Interviewer: The target is an HTH araC/xylS-type domain-containing protein from Sorangium cellulosum: MDQEGIARSLGMSTRSLQRALKDLGTSFTAQLDEARRGKALDLVRRRDLALQEIAFLLGYVETRHFYRSFRRWTGTTPGEYRRTSVR

The starting antibody Fv, numbered sequentially along each chain, is: VH: QVQLVQSGAEVKKPGSSVKVSCKASGGSFSNLSVSWVRQAPGQGLEWMGGIFPTYGVTNYAQKFQGRVTITADESTSTAYMELSSLRSEDTAVYYCARRPTLSGSSSGGDGYSLGIWGQGTTVTVSS VL: QSALTQPASVSASPGQSITISCTGTSSDIGDDDLVSWYQQHPGKAPKLLIFDDSNRPSGVSHRFSGSKSGNTASLTISGLQAEDEADYYCSSDGGSFEHVFGTGTKVTVL

Structure prediction before any mutation:
Amino acid sequence: MDQEGIARSLGMSTRSLQRALKDLGTSFTAQLDEARRGKALDLVRRRDLALQEIAFLLGYVETRHFYRSFRRWTGTTPGEYRRTSVR
Amino acid sequence: QVQLVQSGAEVKKPGSSVKVSCKASGGSFSNLSVSWVRQAPGQGLEWMGGIFPTYGVTNYAQKFQGRVTITADESTSTAYMELSSLRSEDTAVYYCARRPTLSGSSSGGDGYSLGIWGQGTTVTVSS
Amino acid sequence: QSALTQPASVSASPGQSITISCTGTSSDIGDDDLVSWYQQHPGKAPKLLIFDDSNRPSGVSHRFSGSKSGNTASLTISGLQAEDEADYYCSSDGGSFEHVFGTGTKVTVL
């Protein structure tokens, strides 16, 4: 069933269906990012975990994507954050 | 100090499966991953996969995807590696390994290094 | 996932210094990847020599040093001794919770 058929069965225009799906995708992405951020800050303080293991536990396929996200969240790398933490 | 003790040598026929155990003693098993690495005679080291026992999550090298199953039992501090559909080229020494514990710290640095190794389990696949 | 490239063998006389190279692609050995080095004597399990590019675990001789530049990591053994005759492997973090080993280098002490 194509998008036109799905929209018809829901009583929507195809444009309205596409916009609704985009909005749901955007909200899911934002919620995923926030959940990852909270967990990442806790896990990075755990000295018993390697940084690539943390990336894996957070659902990243590649460690560099975790590093990019972490730099965006905190302004620094996970390794530097870990080393400069007073705790 | 943590020690990893593996099950004994095995001789297997092609097409069968082998399950190697790796028991941790003298330290905590949880919160640390366990990796499996093999080495064919005269060849280099090859990472097969690993498991986080506490989280029950695994990752496998693409080469072994579909043939390897790695499990763990936290209550006995034992990890297992099962390799199915054995062929002669699976003849190797199979090691379990995990991150080291640094002096005065539970950390093994930032990277994924393997500082604590089992003694190895020789698996021979022959007709 | 390809193996990291190492020379097949290196030899030198006692007291000399040697350097073993470990080369990968930018995705195997880049700025964000951390390299480890292992020593393996015949019939024995590997022993961790270097972690996080250049750090030595407790109990590892200061004669071993590691470095990384570009897509190449290097292990230097200074003051070569007979007991250093062994196989040496580098490794890197290939992806999250993955591990890529080098091809291995046999070191012979002449």
């Amino acid at each position: 069933m194509d998008q036109e058929g799905i929209a018809r069965s829901l009583g929507m225009s195809t444009r309205s269906l596409q916009r609704a799906l985009k909005d749901l995708g955007t909200s899911f992405t934002a919620q995923l990012d926030e959940a990852r951020r909270g967990k990442a800050l806790d896990l990075v303080r755990r000295r018993d975990l390697a940084l690539q293991e943390i990336a894996f536990l957070l659902g990243y396929v590649e460690t560099r994507h975790f590093y990019r996200s972490f730099r965006r969240w905190t302004g620094t790398t996970p390794g530097e954050y870990r080393r400069t933490s007073v705790r | 100090q943590v020690q990893l003790v593996q099950s004994g040598a095995e001789v297997k026929k092609p097409g069968s499966s082998v399950k190697v155990s790796c028991k941790a003693s003298g330290g905590s098993f949880s919160n640390l991953s366990v990796s499996w690495v093999r080495q064919a005679p005269g060849q280099g080291l090859e990472w097969m996969g690993g498991i986080f026992p506490t989280y029950g999550v695994t990752n496998y090298a693409q080469k072994f995807q579909g043939r390897v199953t790695i499990t763990a039992d936290e209550s006995t501090s034992t990890a297992y590696m099962e390799l199915s559909s054995l062929r002669s080229e699976d003849t190797a020494v199979y090691y379990c390994a995990r991150r080291p514990t640094l002096s005065g710290s539970s950390s093994g640095g930032d990277g994924y290094s393997l500082g604590i190794w089992g003694q190895g389990t020789t698996v021979t696949v022959s007709s | 996932q390809s193996a990291l490239t190492q020379p097949a063998s290196v030899s030198a006389s006692p007291g000399q210094s040697i350097t073993i190279s470990c080369t990968g692609t930018s995705s195997d050995i880049g700025d964000d990847d951390l390299v480890s080095w292992y020593q393996q004597h015949p019939g024995k399990a590997p022993k961790l020599l270097i972690f996080d590019d250049s750090n030595r675990p407790s109990g590892v001789s200061h004669r071993f040093s590691g470095s990384k530049s570009g897509n190449t990591a290097s292990l230097t053994i200074s003051g070569l001794q007979a007991e250093d005759e062994a196989d040496y492997y580098c490794s890197s973090d290939g992806g999250s919770f993955e591990h890529v080993f080098g091809t291995g280098t046999k070191v012979t002490v002449l």

Designer: All structures and outcomes here are a model's predictions, plausible but untested by experiment.

Interviewer: The first mutant has heavy-chain S to I at position 106, and light-chain F to I at 97 and E to Y at 98. S106 grazes target R47, the other two hydrogen-bond to target Q52, and F97 rests on target F56. What happens to binding?

Designer: It likely drops sharply. No reliable pose emerges. Losing the aromatic pairing may matter, but the substitutions can't be separated.

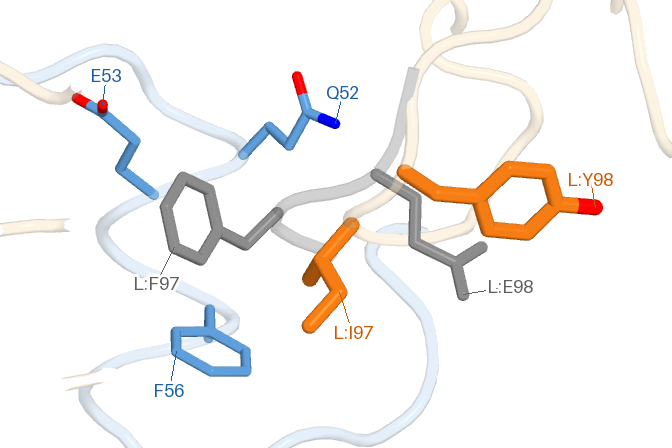
Light-chain F to I at 97 and E to Y at 98 near target Q52, E53 and F56, with old side chains gray, new ones orange and target residues blue. Here and below, any dashes link polar atoms that lie close in one sampled model; the text goes by what most predictions agree on, which may be fewer bonds.

Interviewer: Take heavy-chain F to N at 52, D to V at 110 and Y to Q at 112. F52 lies against target E53, F56 and L57, D110 touches L51 and salt-bridges R82 and R83, and Y112 covers A50, Q52 and E53. Is this harmful?

Designer: Yes, likely very harmful. The model cannot place the antibody confidently, perhaps because two rings and the salt bridges disappear together.

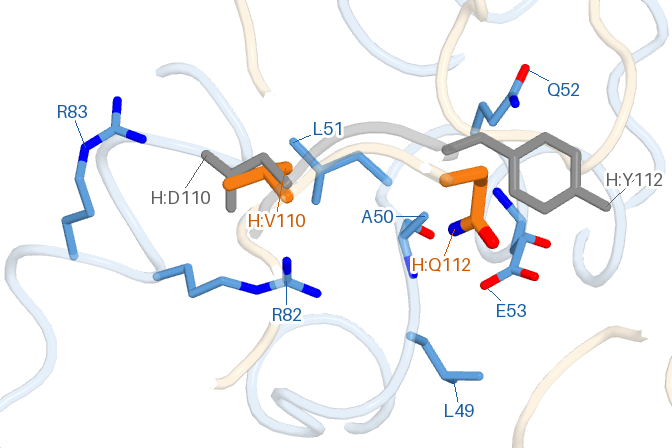
Heavy-chain D to V at 110 and Y to Q at 112, with target L51, E53, R82 and R83.

Interviewer: What is the net effect of heavy-chain R to S at 99, S to D at 106 and D to G at 110? Besides the contacts at 106 and 110, R99 bonds to the target's D48 backbone and touches A50.

Designer: A large predicted loss, with no dependable pose. Serine probably lacks arginine's reach, and glycine may loosen CDR-H3.

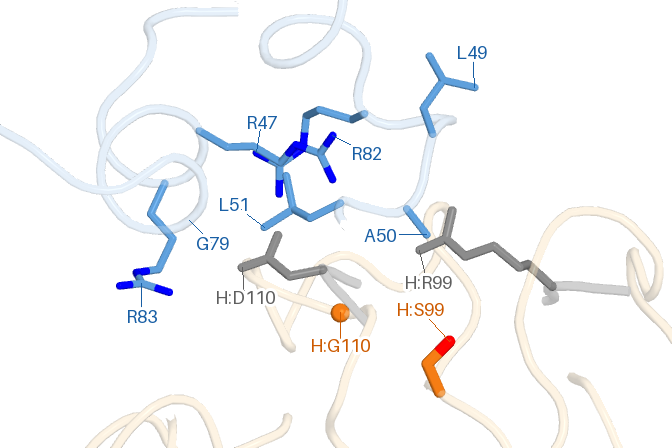
Heavy-chain D to G at 110 and R to S at 99, with target A50, L51, R82 and R83.

Interviewer: Heavy-chain S107 only brushes target R47. What happens with S to N at 107?

Designer: Predicted binding stays about the same. Asparagine makes no lasting contact, suggesting this side chain contributes little. We keep the starting design.

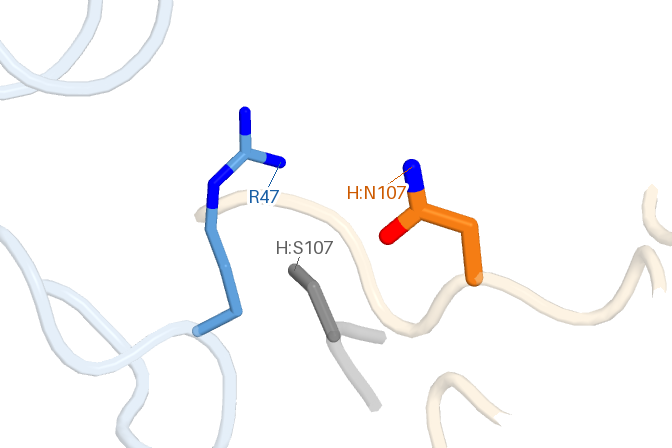
Heavy-chain S to N at 107, near target R47.

Interviewer: Consider heavy-chain D to N at 110, with light-chain D to T at 93 and G to N at 94. D110 has its salt bridges, D93 bonds to target Q52, and G94 has no stable contact. Is that harmful?

Designer: No, likely very beneficial, and this becomes the working design. N110 keeps its backbone bond to target L51 and hydrogen-bonds to R82. T93 adds a backbone bond to target Q52, which light-chain D33 now also engages, while N94 skims Q52 and T63. A richer network around Q52 may explain the gain, though no substitution is isolated.

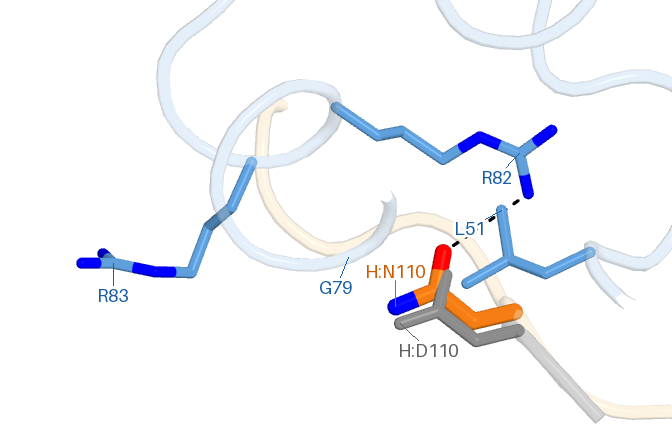
Heavy-chain D to N at 110, with target L51, G79, R82 and R83.

Interviewer: Next come heavy-chain N to G at 110, and light-chain T to D at 93 and G to S at 95. N110 and T93 hold those bonds, and G95 pairs backbones with target T63. The net effect?

Designer: A steep predicted loss, without a trustworthy pose. Adding and removing glycines could reshape both loops.

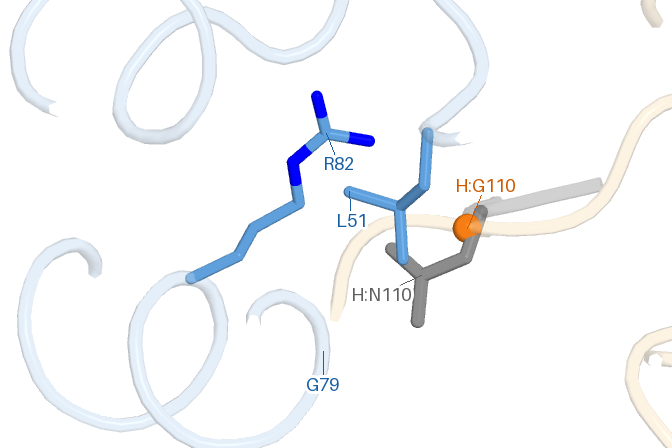
Heavy-chain N to G at 110, with target L51, G79 and R82.

Interviewer: Heavy-chain L32 sits against target D48. What does L to Y at 32 do to binding?

Designer: It likely goes up, so tyrosine joins the working design. It still touches D48, while heavy-chain N31 reaches target R46 and R99 bonds to the R47 backbone. The larger ring may seat this edge better, although the N110 bond to target R82 and light-chain G95's to T63 lapse.

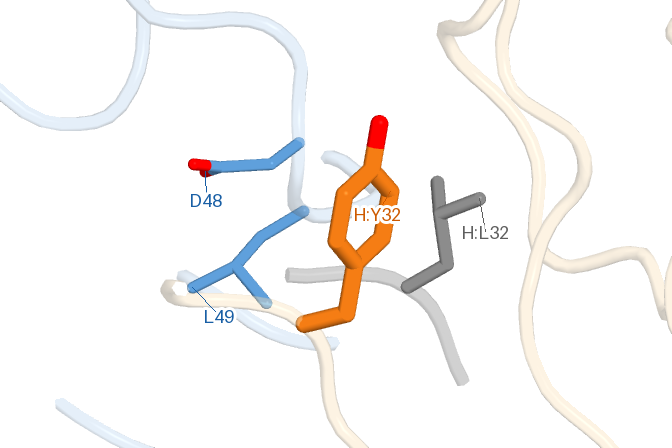
Heavy-chain L to Y at 32, beside target D48 and L49.

Interviewer: Would heavy-chain G to R at 56, R to Q at 99 and S to N at 105 hurt? G56 has no regular partner, R99 spans target R47 to A50, and S105 bonds to R47.

Designer: Yes, likely badly. The pose becomes uncertain. Glutamine may be unable to replace arginine's backbone bonds, but the other substitutions could contribute.

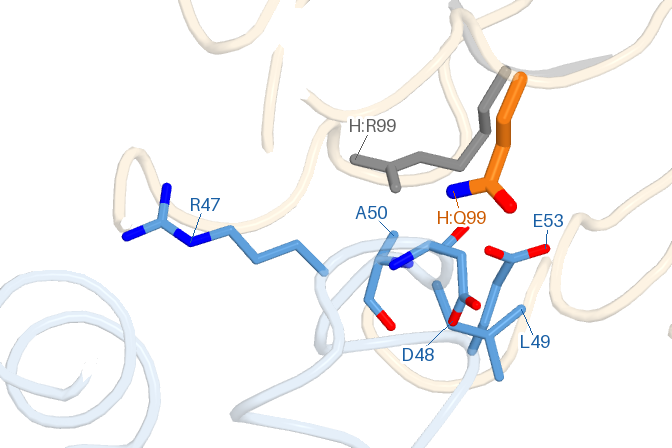
Heavy-chain R to Q at 99, with target R47, D48, L49 and A50.

Interviewer: What is the net effect of heavy-chain Y to P at 32, N to G at 110 and Y to G at 112? These touch target D48, L51 and E53, respectively.

Designer: A large predicted loss, and no convincing pose. Proline and glycines plausibly strip away packing and disturb the loops.

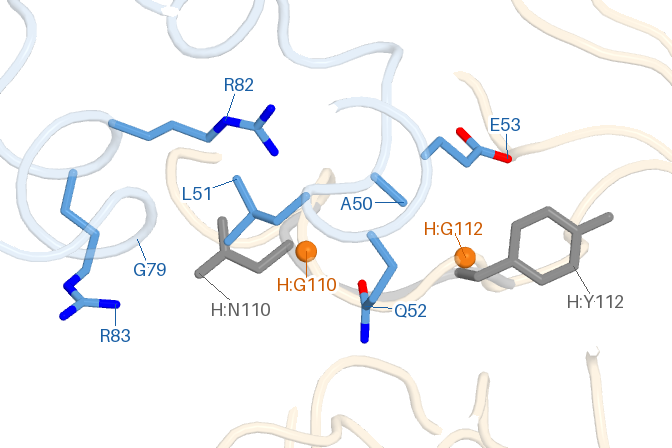
Heavy-chain N to G at 110 and Y to G at 112, with target L51, E53 and R82.

Interviewer: Take heavy-chain F to H at 52, V to M at 57 and S to A at 107. F52 contacts target L49, E53, F56 and L57, V57 shares the last two, and S107 is free. What happens?

Designer: Binding likely falls. H52 retains only L49, M57 extends to E53, and A107 stays uninvolved. The smaller, more polar histidine probably suits this hydrophobic patch less well.

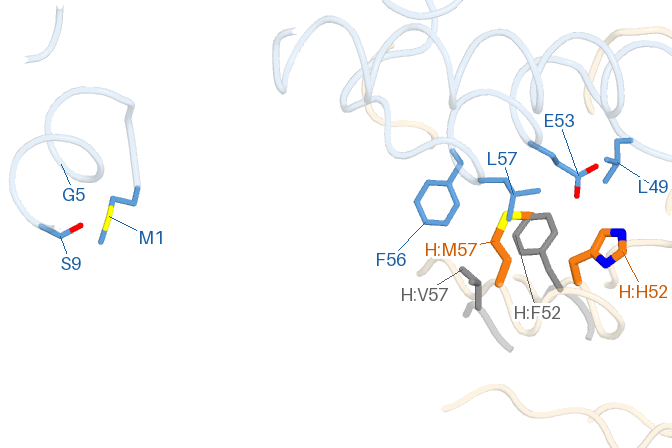
Heavy-chain V to M at 57 and F to H at 52, with target L49, E53, F56 and L57.

Interviewer: Is it harmful to make heavy-chain G to E at 56, V to N at 57 and R to V at 99? G56 is free, V57 lies on target F56 and L57, and R99 holds the R47 and D48 backbone.

Designer: Yes, likely severely, with no settled pose. Asparagine is an awkward partner for hydrophobic residues, and valine's side chain cannot hydrogen-bond, so either could be responsible.

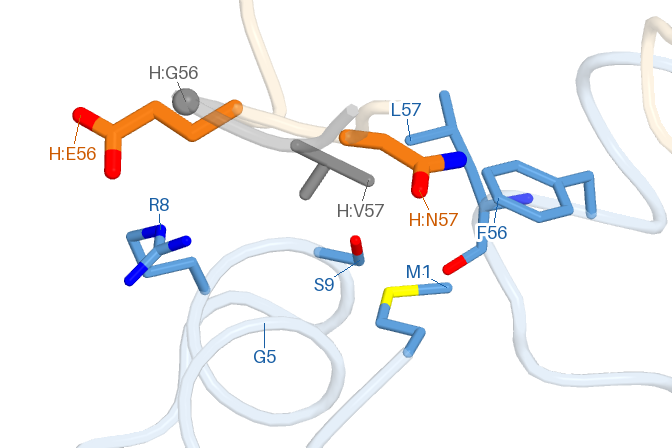
Heavy-chain V to N at 57 and G to E at 56, with target R8, F56 and L57.

Interviewer: Consider heavy-chain Y to L at 112 and L to F at 114, plus light-chain D to Y at 32. Y112 touches target E53, L114 has no steady contact, and D32 meets target Y67. The net effect?

Designer: A predicted gain, and all three enter the working design. Light-chain Y32 spreads over target T63, R64 and Y67, and light-chain N94 and G95 gain backbone bonds to Q52 and T63. L112 makes only glancing contact and F114 nothing steady, so the new tyrosine is the likeliest contributor.

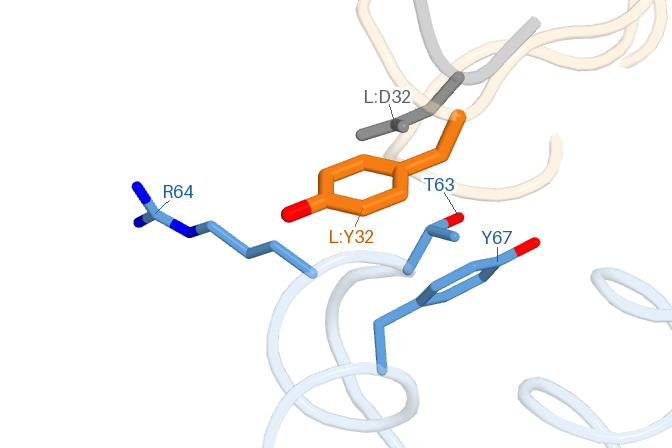
Light-chain D to Y at 32, with target T63, R64 and Y67.

Interviewer: With light-chain Y32 on those three residues, what happens with Y to F at 32?

Designer: Binding likely stays put. Phenylalanine covers the same patch, suggesting the hydroxyl is dispensable. Tyrosine remains.

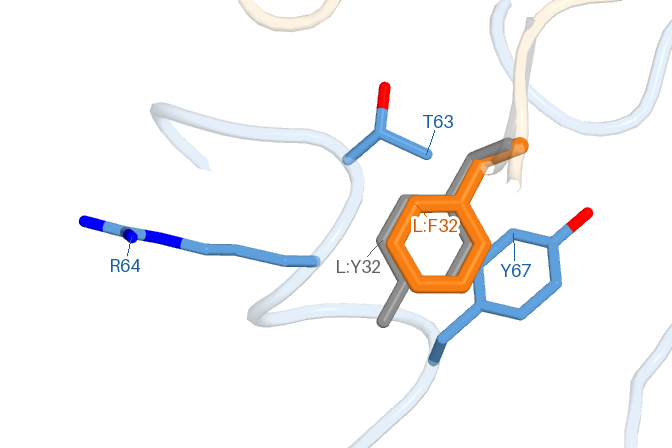
Light-chain Y to F at 32, with target T63, R64 and Y67.

Interviewer: Are heavy-chain T to I at 58, R to V at 99 and G to N at 108 harmful? T58 grazes target F56, while R99 and G108 both bond to target R47.

Designer: Yes, likely very harmful. No clear pose is found, possibly because two links to R47 are disturbed at once.

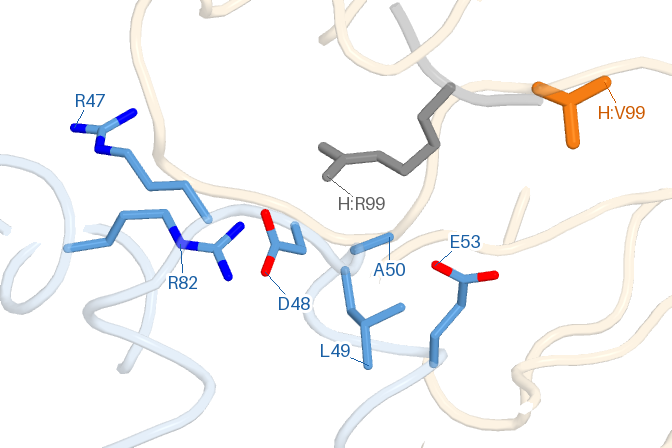
Heavy-chain R to V at 99, with target R47, D48, A50 and R82.

Interviewer: Take heavy-chain F to Y at 52 and L to G at 112, with light-chain F to N at 97. F52 occupies its hydrophobic patch, L112 skims target A50 and E53, and F97 contacts target Q52, A55, F56 and Y60 through T63. The net effect?

Designer: A large predicted loss, with no credible pose. Asparagine probably cannot fill the space of F97, though it isn't changed alone.

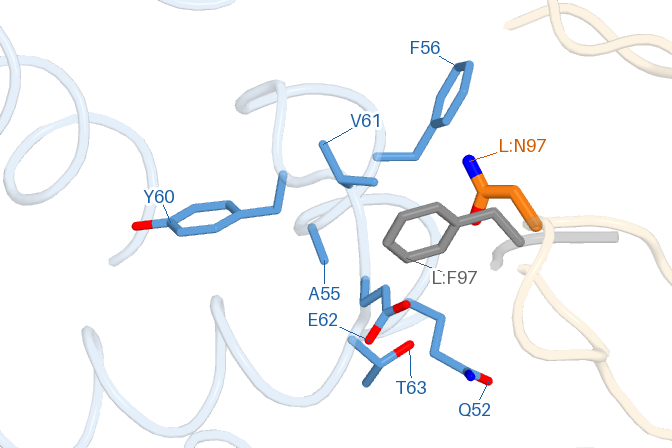
Light-chain F to N at 97, with target Q52, A55, F56 and Y60 through T63.

Interviewer: Light-chain Y32 still covers target T63, R64 and Y67. What does Y to G at 32 do?

Designer: Binding likely goes down. Glycine loses those contacts. Alongside the phenylalanine mutant, this points to the ring as the useful part.

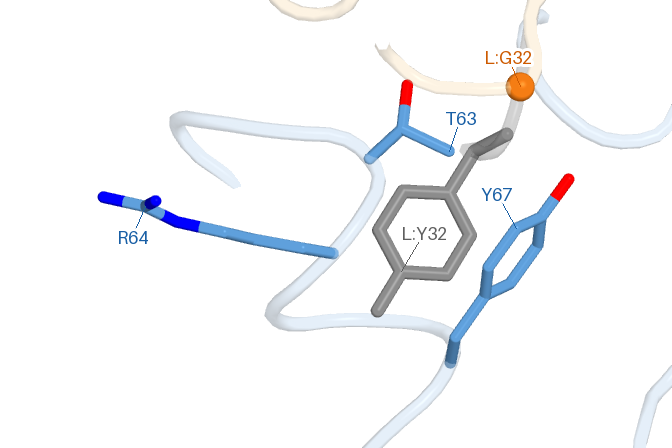
Light-chain Y to G at 32, with target T63, R64 and Y67.

Interviewer: Consider heavy-chain Y to R at 32 and R to H at 99, with light-chain Y to Q at 32. The old residues meet target D48, R47 through A50, and the Y67 patch, respectively. Is this harmful?

Designer: Yes, likely very harmful. R32 gains a salt bridge to target D48, but H99 loses the backbone bonds and Q32 reaches only Y67. The new charge pair apparently cannot compensate.

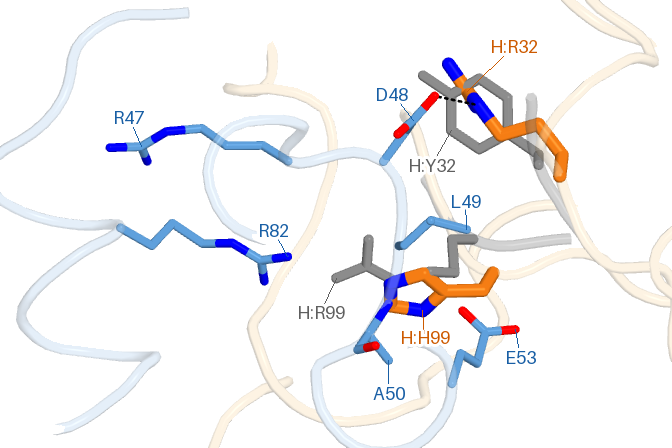
Heavy-chain R to H at 99 and Y to R at 32, with target R47, D48, L49 and A50.

Interviewer: Which design is best overall?

Designer: The working design, with heavy-chain Y32, N110, L112 and F114 and light-chain Y32, T93 and N94. It is predicted to bind far better than the start: VH: QVQLVQSGAEVKKPGSSVKVSCKASGGSFSNYSVSWVRQAPGQGLEWMGGIFPTYGVTNYAQKFQGRVTITADESTSTAYMELSSLRSEDTAVYYCARRPTLSGSSSGGNGLSFGIWGQGTTVTVSS VL: QSALTQPASVSASPGQSITISCTGTSSDIGDYDLVSWYQQHPGKAPKLLIFDDSNRPSGVSHRFSGSKSGNTASLTISGLQAEDEADYYCSSTNGSFEHVFGTGTKVTVL

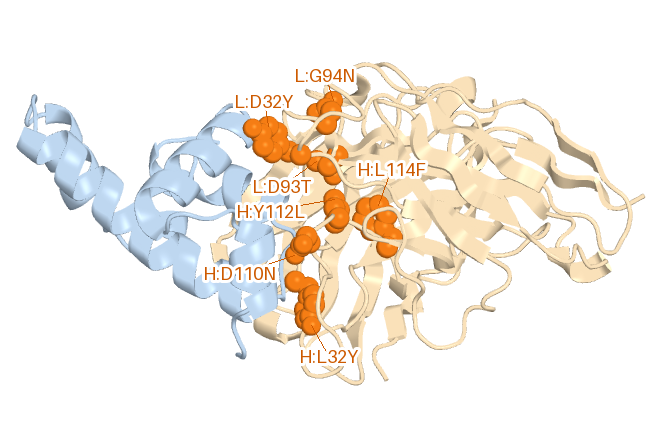
The final complex, with the target pale blue, the binder pale orange and substituted side chains as orange spheres.

Interviewer: What does this target want from a binder?

Designer: The predictions favor hydrophobic packing around target F56 and L57, supplied by heavy-chain F52 and V57 and light-chain F97. They favor an aromatic ring at light-chain 32 against target T63, R64 and Y67, and tyrosine over leucine at heavy-chain 32 beside D48.

For polar contacts, they favor heavy-chain R99 bonding to the target's R47 and D48 backbone and, as a set, heavy-chain N110 at target L51 with light-chain T93 and N94 at Q52.

They argue against removing the ring at light-chain 32. Less certainly, since these substitutions only appear in combinations, they discourage replacing heavy-chain R99, F52 or light-chain F97, and putting glycine at heavy-chain 110 or 112.